User: The target is a type II toxin-antitoxin system RelE/ParE family toxin from Coriobacteriia.

Target sequence: MRSVEFRPRAAVDIEGIVVYLAYALKMPQAARRTAEELYAAIDRIADNPFSGRVLSDDGLGREYRRILVKRYWVYYSFTDEALAVWRVFHTTQNHDVYGFELLGE

Starting nanobody, numbered sequentially along the chain: QVQLVESGGGVVQPGRSLRLSCAASGFIFFIAFMGWYRQAPGKQRELVAYINPYNRNTRYADSVKGRFTISRDNSKNTMYLQMNSLKPEDTAVYYCARLNAATLEADYWGQGTQVTVSS

Predicted structure:
Amino acid sequence: MRSVEFRPRAAVDIEGIVVYLAYALKMPQAARRTAEELYAAIDRIADNPFSGRVLSDDGLGREYRRILVKRYWVYYSFTDEALAVWRVFHTTQNHDVYGFELLGE
Amino acid sequence: QVQLVESGGGVVQPGRSLRLSCAASGFIFFIAFMGWYRQAPGKQRELVAYINPYNRNTRYADSVKGRFTISRDNSKNTMYLQMNSLKPEDTAVYYCARLNAATLEADYWGQGTQVTVSS
Repeated sequence: MRSVEFRPRAAVDIEGIVVYLAYALKMPQAARRTAEELYAAIDRIADNPFSGRVLSDDGLGREYRRILVKRYWVYYSFTDEALAVWRVFHTTQNHDVYGFELLGE
Repeated sequence: QVQLVESGGGVVQPGRSLRLSCAASGFIFFIAFMGWYRQAPGKQRELVAYINPYNRNTRYADSVKGRFTISRDNSKNTMYLQMNSLKPEDTAVYYCARLNAATLEADYWGQGTQVTVSS
């Protein structure tokens, strides 16, 4: 079973989602459910990491994948030992940057 | 406004068990990285264990690995430390801490609970 590692930016992304839902939209129950669904999905891909879509990243030197969880894309990479979560973006965000944000961590 | 309240400390004989609890309030617990630290007399405070919000990335100090288990219950905003096979060298004040998710450094501390292991 792979360990799950959250890169600093991914941890900030998740906190931002929860804060927005709970406090800006005043939906604390939705914030909790969203966090639980994100974590449950990440647990599942740690056991089956090939289930996510491979990103085209020939210039990055690292294979990244993403999976859709509700309205959020979860960007990750993995080894035999660990799953690394790099970013969590709402589907309405533009994230077709050449992945330099993913590498700049 | 952040509050971390430890409980469950006490005086026990070597080989016995204790379970520490940390009740948390004033922040969003279910996304927080949490940890247990301890400080023995005359020593610096040291990390005992930490736990992420998903129970997958835990880390233990080598001195407690296999004997201590960190866990959390997000529905109760509570973190636990199950301490089995206690030794005299485990004697310390145990602190609950909230960790910065990016650095894993403690940014808030509880008041501490005393654990004393002696015959």

Expert: All structures and binding effects discussed here are computed predictions, with no measurements behind them.

User: What does the swap I31→G in the binder's CDR1 do?

Expert: It is predicted to bind worse, so the starting design remains the current lead. I31 rests against E15 and V18 on a target helix, and with glycine the binder has no reliable placement. Removing the side chain probably takes away useful hydrophobic packing and may also loosen the loop.

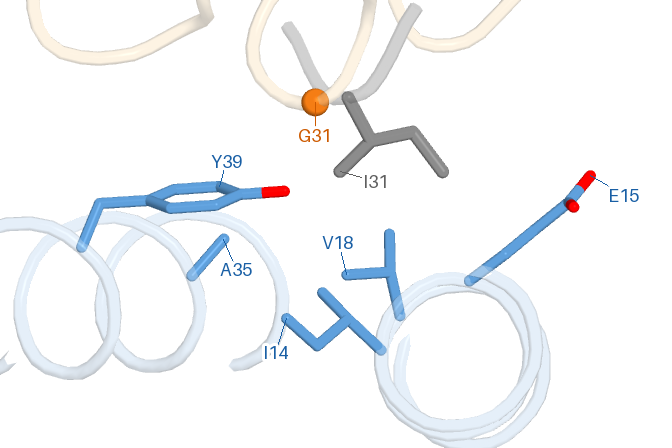
I31→G near target E15 and V18, with the old side chain in gray, the new residue in orange and target residues in blue. In every panel, a dashed line is a polar contact in that particular model; the text counts only contacts that most of the models share.

User: What about R56→I in CDR2 together with A102→M in CDR3?

Expert: The pair ranks worse and is dropped. Binder R56 forms salt bridges with target D43 and D47, hydrogen-bonds to the R2 backbone and touches M1, while binder A102 meets target P8. The variant's position on the target is uncertain. Isoleucine cannot supply arginine's polar interactions, a plausible cost, though this step cannot separate the swaps.

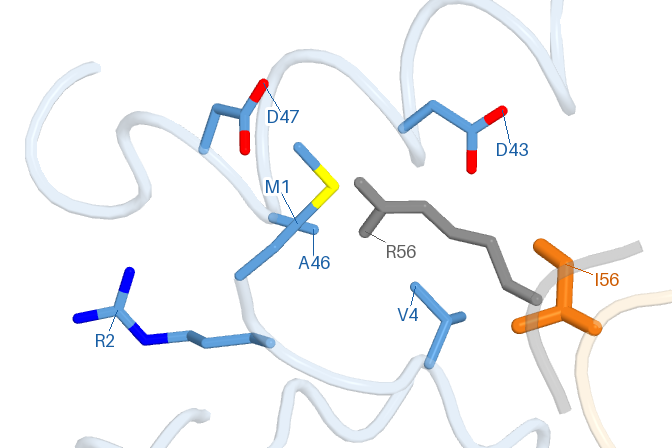
R56→I beside target M1, R2, D43 and D47.

User: And R56→E alone?

Expert: Predicted affinity is lower, and R56 stays. No dependable complex emerges with glutamate. It would put a negative charge where arginine pairs with target D43 and D47, likely turning attraction into repulsion.

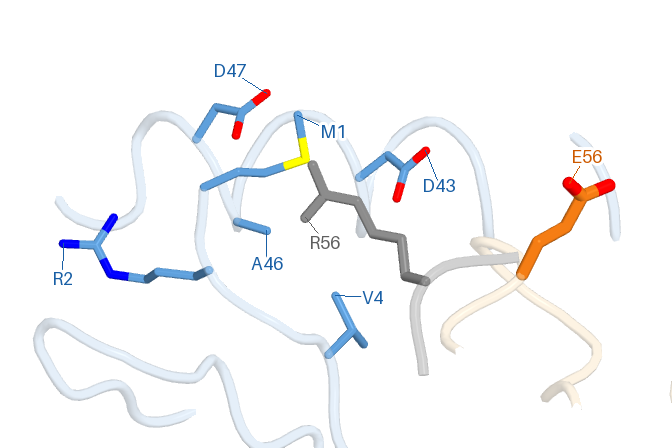
R56→E laid onto the earlier design's pose, near target D43 and D47.

User: How does Y54→N in CDR2 fare?

Expert: It ranks about the same, and the current lead keeps Y54. The tyrosine lies against target F6 and Y39. Asparagine gives up F6 but still meets Y39, reaches V4 and hydrogen-bonds to D43. The new polar contact may offset the lost aromatic packing.

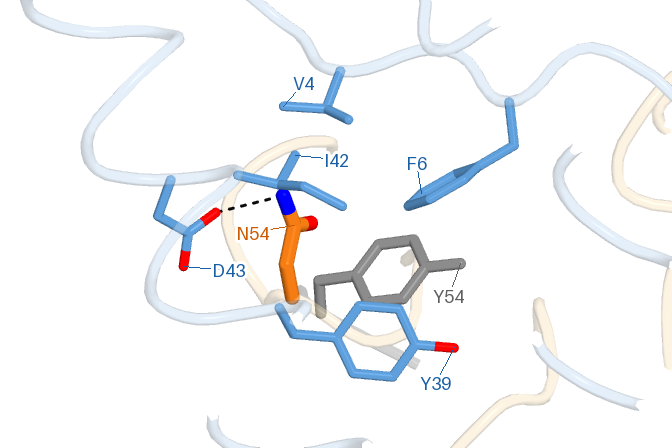
Y54→N among target V4, F6, Y39 and D43.

User: What happens with I31→Y and N57→Y?

Expert: Together they are expected to hurt, so neither is kept. Binder I31 sits against target E15 and V18, while N57 in CDR2 touches target V4 and hydrogen-bonds to its backbone. With the tyrosines, the binding arrangement is unresolved. The rings may be too bulky, but either swap could be responsible.

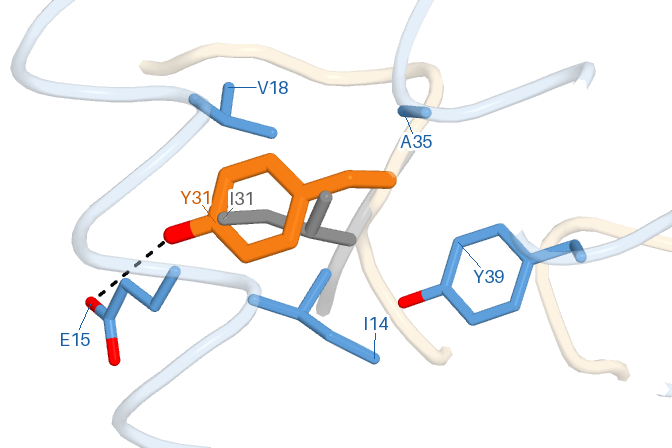
I31→Y near target E15, V18 and Y39.

User: What does R56→T do?

Expert: The design is predicted to bind worse, and the swap is discarded. The variant cannot be placed with confidence. Threonine is short and uncharged, so it cannot replace the salt bridges to target D43 and D47. This suggests that losing arginine's reach and positive charge is costly even without glutamate's repulsion.

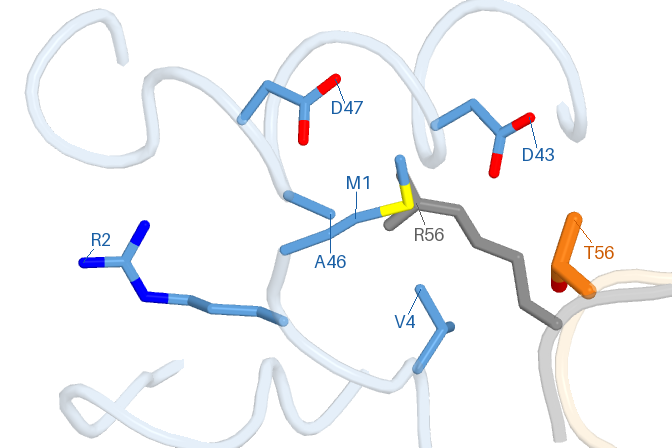
R56→T superimposed on the earlier design's pose, beside target R2, D43 and D47.

User: How about Y54→E with N57→F?

Expert: This step ranks worse, leaving the current lead unchanged. Binder Y54 contacts target F6 and Y39, and binder N57 bonds to the target's V4 backbone, but the new residues have no trustworthy contacts to compare. Glutamate may be poorly suited to an aromatic patch, and phenylalanine's side chain cannot make asparagine's hydrogen bond. Either could matter.

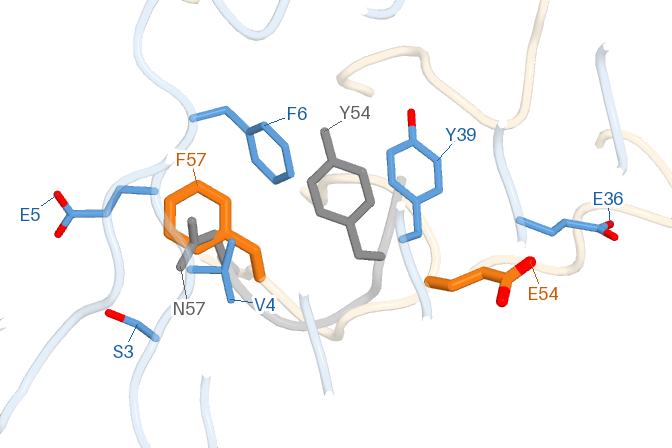
Y54→E and N57→F laid onto the earlier design's pose, with target V4, F6 and Y39.

User: What about F30→R and I31→L, both in CDR1?

Expert: Predicted affinity is lower, and both swaps are set aside. Binder F30 nestles among target V18, A31, R32 and A35, with binder I31 alongside on E15 and V18. The variant finds no convincing fit. Arginine would bring charge into a largely hydrophobic patch near target R32, and leucine branches differently from isoleucine, so both are possible causes.

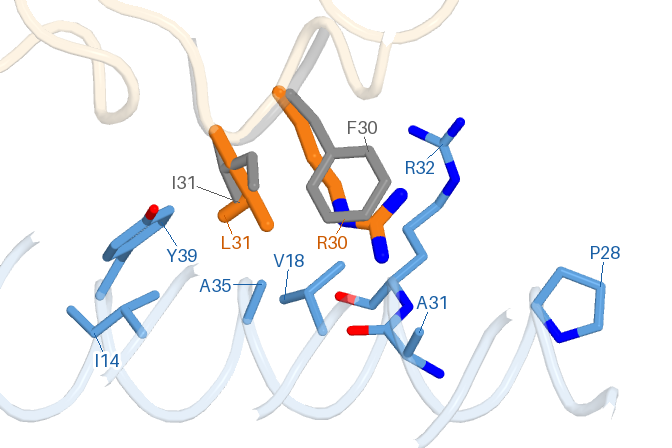
F30→R and I31→L overlaid on the earlier design's pose, near target V18, A31, R32 and A35.

User: And F30→Y by itself?

Expert: It is predicted to bind better and becomes the current lead. Tyrosine preserves the ring's contacts with target V18, A31, R32 and A35 and adds a hydrogen bond to the R32 backbone. The gain probably comes from the hydroxyl finding a polar partner while the ring stays packed between the helices.

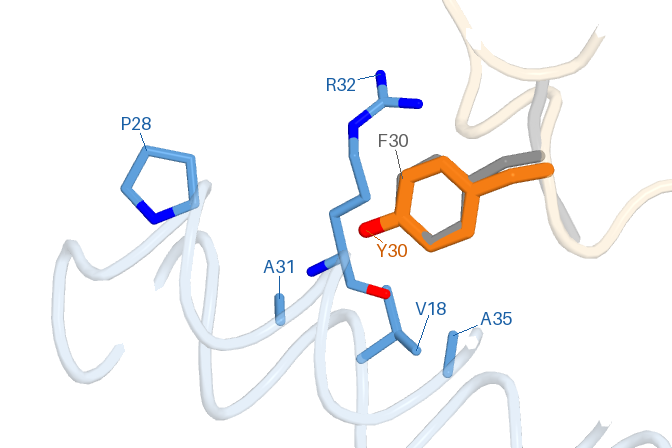
F30→Y among target V18, A31, R32 and A35.

User: What do I31→N and A101→W do on that background?

Expert: They rank far worse and are not carried forward. In the current lead, I31 contacts target E15 and Y39, while A101 in CDR3 only grazes target A11. After the swaps, no well-defined complex is predicted. Asparagine may sacrifice nonpolar packing and tryptophan may crowd the helix, but their shares are unknown.

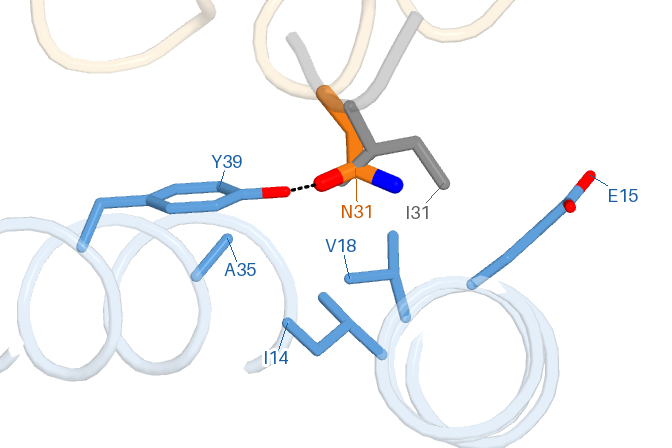
I31→N beside target E15, V18 and Y39.

User: How about A101→L with A102→R?

Expert: Predicted affinity is essentially unchanged, so both alanines stay. Leucine turns a glancing contact with target A11 into packing against A11 and E15. Arginine meets target V12 where alanine meets P8, and binder N57 regains a hydrogen bond to the target's V4 backbone that the current lead lacks. Added contacts do not necessarily improve a prediction.

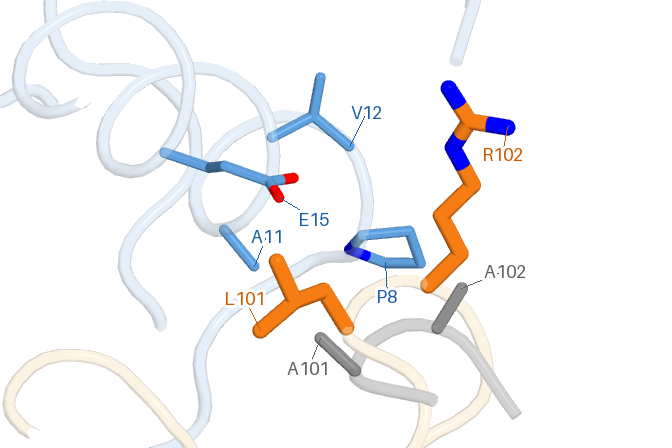
A101→L and A102→R along target P8, A11, V12 and E15.

User: What comes of N57→D together with L104→R in CDR3?

Expert: The design is predicted to bind far better and takes over as the current lead. N57 only brushes target V4, whereas aspartate settles against it. L104 has no consistent target contact, whereas arginine hydrogen-bonds to the target's F6 backbone.

Elsewhere, binder F33 gains contact with target A11 and binder R56 bonds to the R2 backbone, while binder I31 and A102 lose target Y39 and P8, respectively. Arginine's long reach to the target strand may help seat the binder, but the credit belongs to the pair.

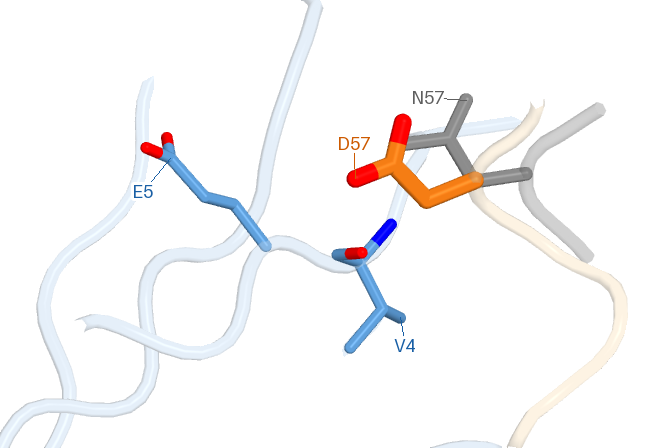
N57→D next to target V4 and E5.

User: What about N55→G in CDR2 with A102→R?

Expert: This combination is expected to help, and both swaps enter the current lead. Neither asparagine nor glycine at 55 holds a steady contact with the target. A102 skims target P8 and V12, while arginine packs against V12 but sits near the like charge of R9. Binder Y54 also loses contact with target V4.

These contacts do not readily explain the gain. Glycine might ease the CDR2 turn, but neither swap is tested alone.

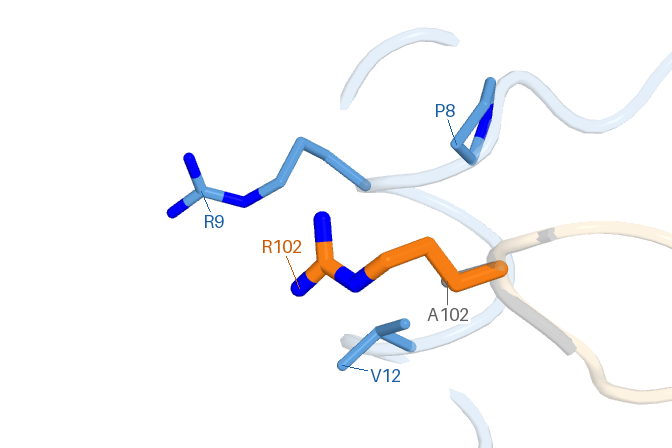
A102→R near target P8, R9 and V12.

User: How does Y30→R fare?

Expert: Predicted affinity is far lower, so Y30 stays. The tyrosine lies against target V18, R32 and A35, hydrogen-bonds to the R32 backbone, and bonds through its own backbone to target Y39. With arginine, the binder's placement becomes unreliable. A flexible, charged chain is probably a poor substitute for a ring in this patch, especially beside target R32.

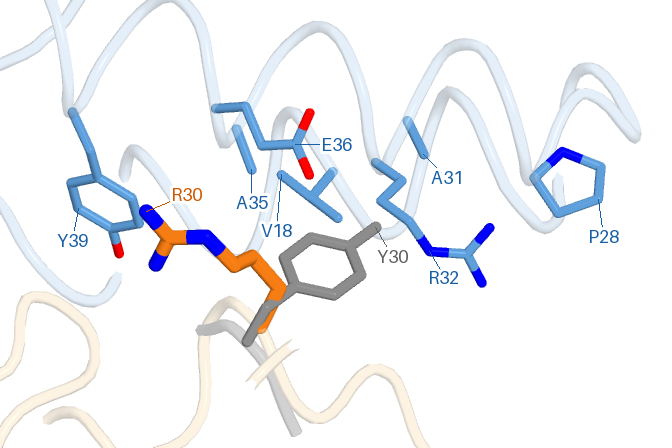
Y30→R among target V18, R32, A35 and Y39.

User: And Y30→R combined with N52→W in CDR2?

Expert: That also ranks far worse and is dropped. It removes the Y30 ring from the target helices and replaces N52, which hydrogen-bonds to the target's V4 backbone. The new contacts cannot be assigned with confidence. Y30→R alone already causes a large predicted loss, so tryptophan offers no rescue, and its own effect is unclear.

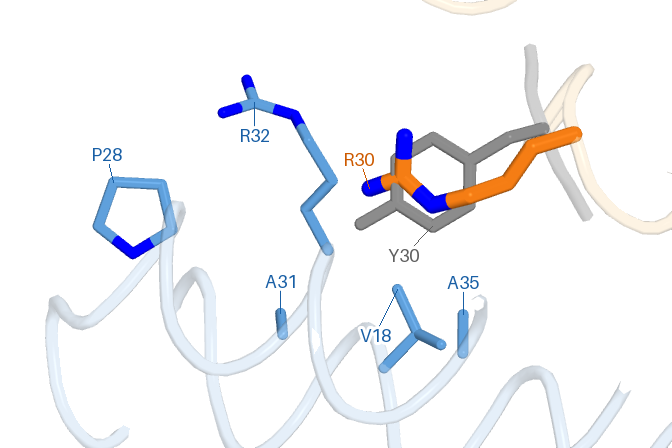
Y30→R beside target V18, A31, R32 and A35.

User: What does N52→Q do alone?

Expert: It is predicted to bind about as well, and the current lead retains N52. Glutamine trades the hydrogen bond to the target's V4 backbone for packing against F6. Binder I28 gains target V19 and binder Y54 gains E36, while binder P53 and Y54 lose F6 and the Y30 backbone loses its bond to Y39. The longer side chain seems to shift the interface, with gains and losses roughly cancelling.

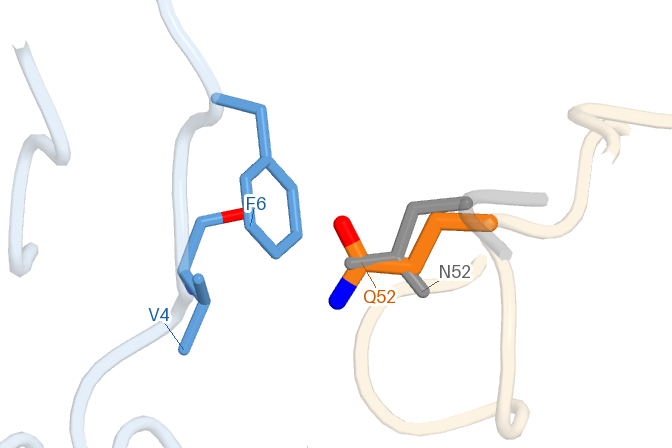
N52→Q beside target V4 and F6.

User: How about N52→Y with E105→K in CDR3?

Expert: The pair is expected to hurt, and neither is kept. Tyrosine preserves the bond to the target's V4 backbone and adds packing against V4, E5 and F6. Binder position 105 has no lasting target contact before or after.

Binder Y54 gains target E36, but binder P53 and Y54 lose F6 and the Y30 backbone loses Y39. The same losses accompany the neutral N52→Q, so they do not settle the cause. Either the ring's bulk or the charge reversal could contribute.

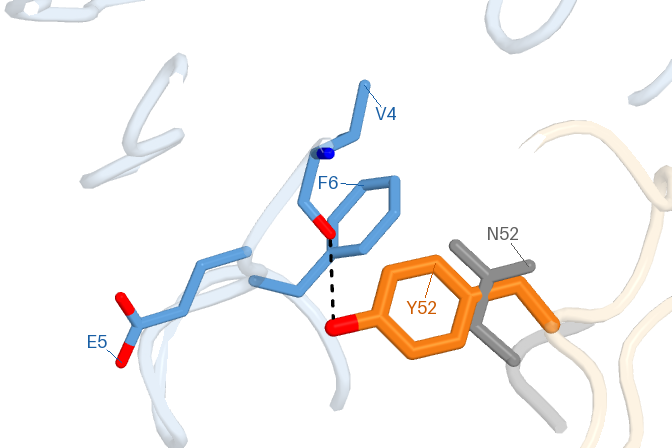
N52→Y along target V4, E5 and F6.

User: What happens with F33→Y in CDR1 and P53→E in CDR2?

Expert: The variant ranks worse, so the current lead stands. Binder F33 rests against target F6 and A11, whereas tyrosine instead hydrogen-bonds to the F6 backbone. Glutamate keeps proline's contacts with target F6 and Y39, and binder R104 gains P8. Lost ring packing, lost proline rigidity or a charge against aromatic residues could each explain the result.

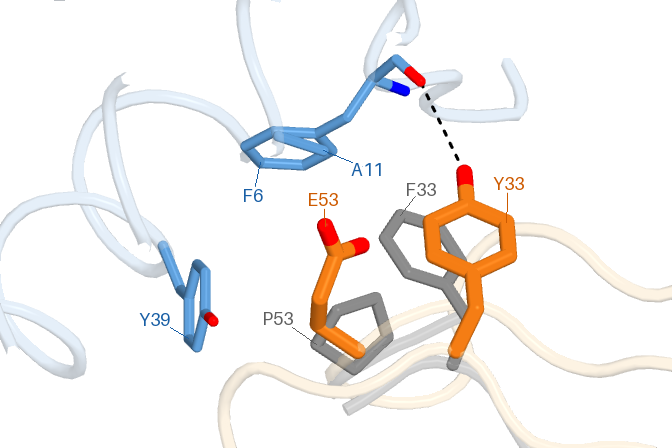
P53→E and F33→Y near target F6, A11 and Y39.

User: Which design is best overall?

Expert: It is the one carrying F30→Y, N55→G, N57→D, A102→R and L104→R. It is predicted to bind far better than the starting nanobody, and its interface is modelled with confidence.

Final sequence: QVQLVESGGGVVQPGRSLRLSCAASGFIFYIAFMGWYRQAPGKQRELVAYINPYGRDTRYADSVKGRFTISRDNSKNTMYLQMNSLKPEDTAVYYCARLNARTREADYWGQGTQVTVSS

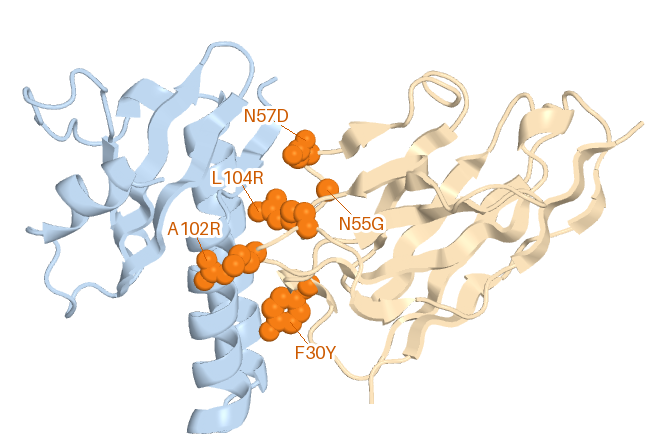
The whole final complex, with the target in pale blue, the binder in pale orange and side chains that differ from the start as orange spheres.

User: What does this target want from a binder?

Expert: The predictions favor an aromatic ring at binder position 30, against target V18, R32 and A35, with tyrosine preferred to phenylalanine. They also favor arginine at 56, facing target D43 and D47, and hydrophobic isoleucine at 31, against target E15 and V18. Single swaps support each of these choices.

Along the target's V4 to F6 strand, they favor binder D57 and R104 together. Binder G55 and R102 are likewise supported only as a pair, as is keeping the nonpolar F33 and P53 against target F6. There is some latitude elsewhere in the binder, since glutamine at 52 or asparagine at 54 leaves predicted affinity about level.

The predictions argue most directly against arginine at 30, glycine at 31, and an acidic or short neutral residue at 56. Large aromatics at 31, 52, 57 and 101 also appear only in designs that rank worse, though always beside another swap, so that warning is less certain.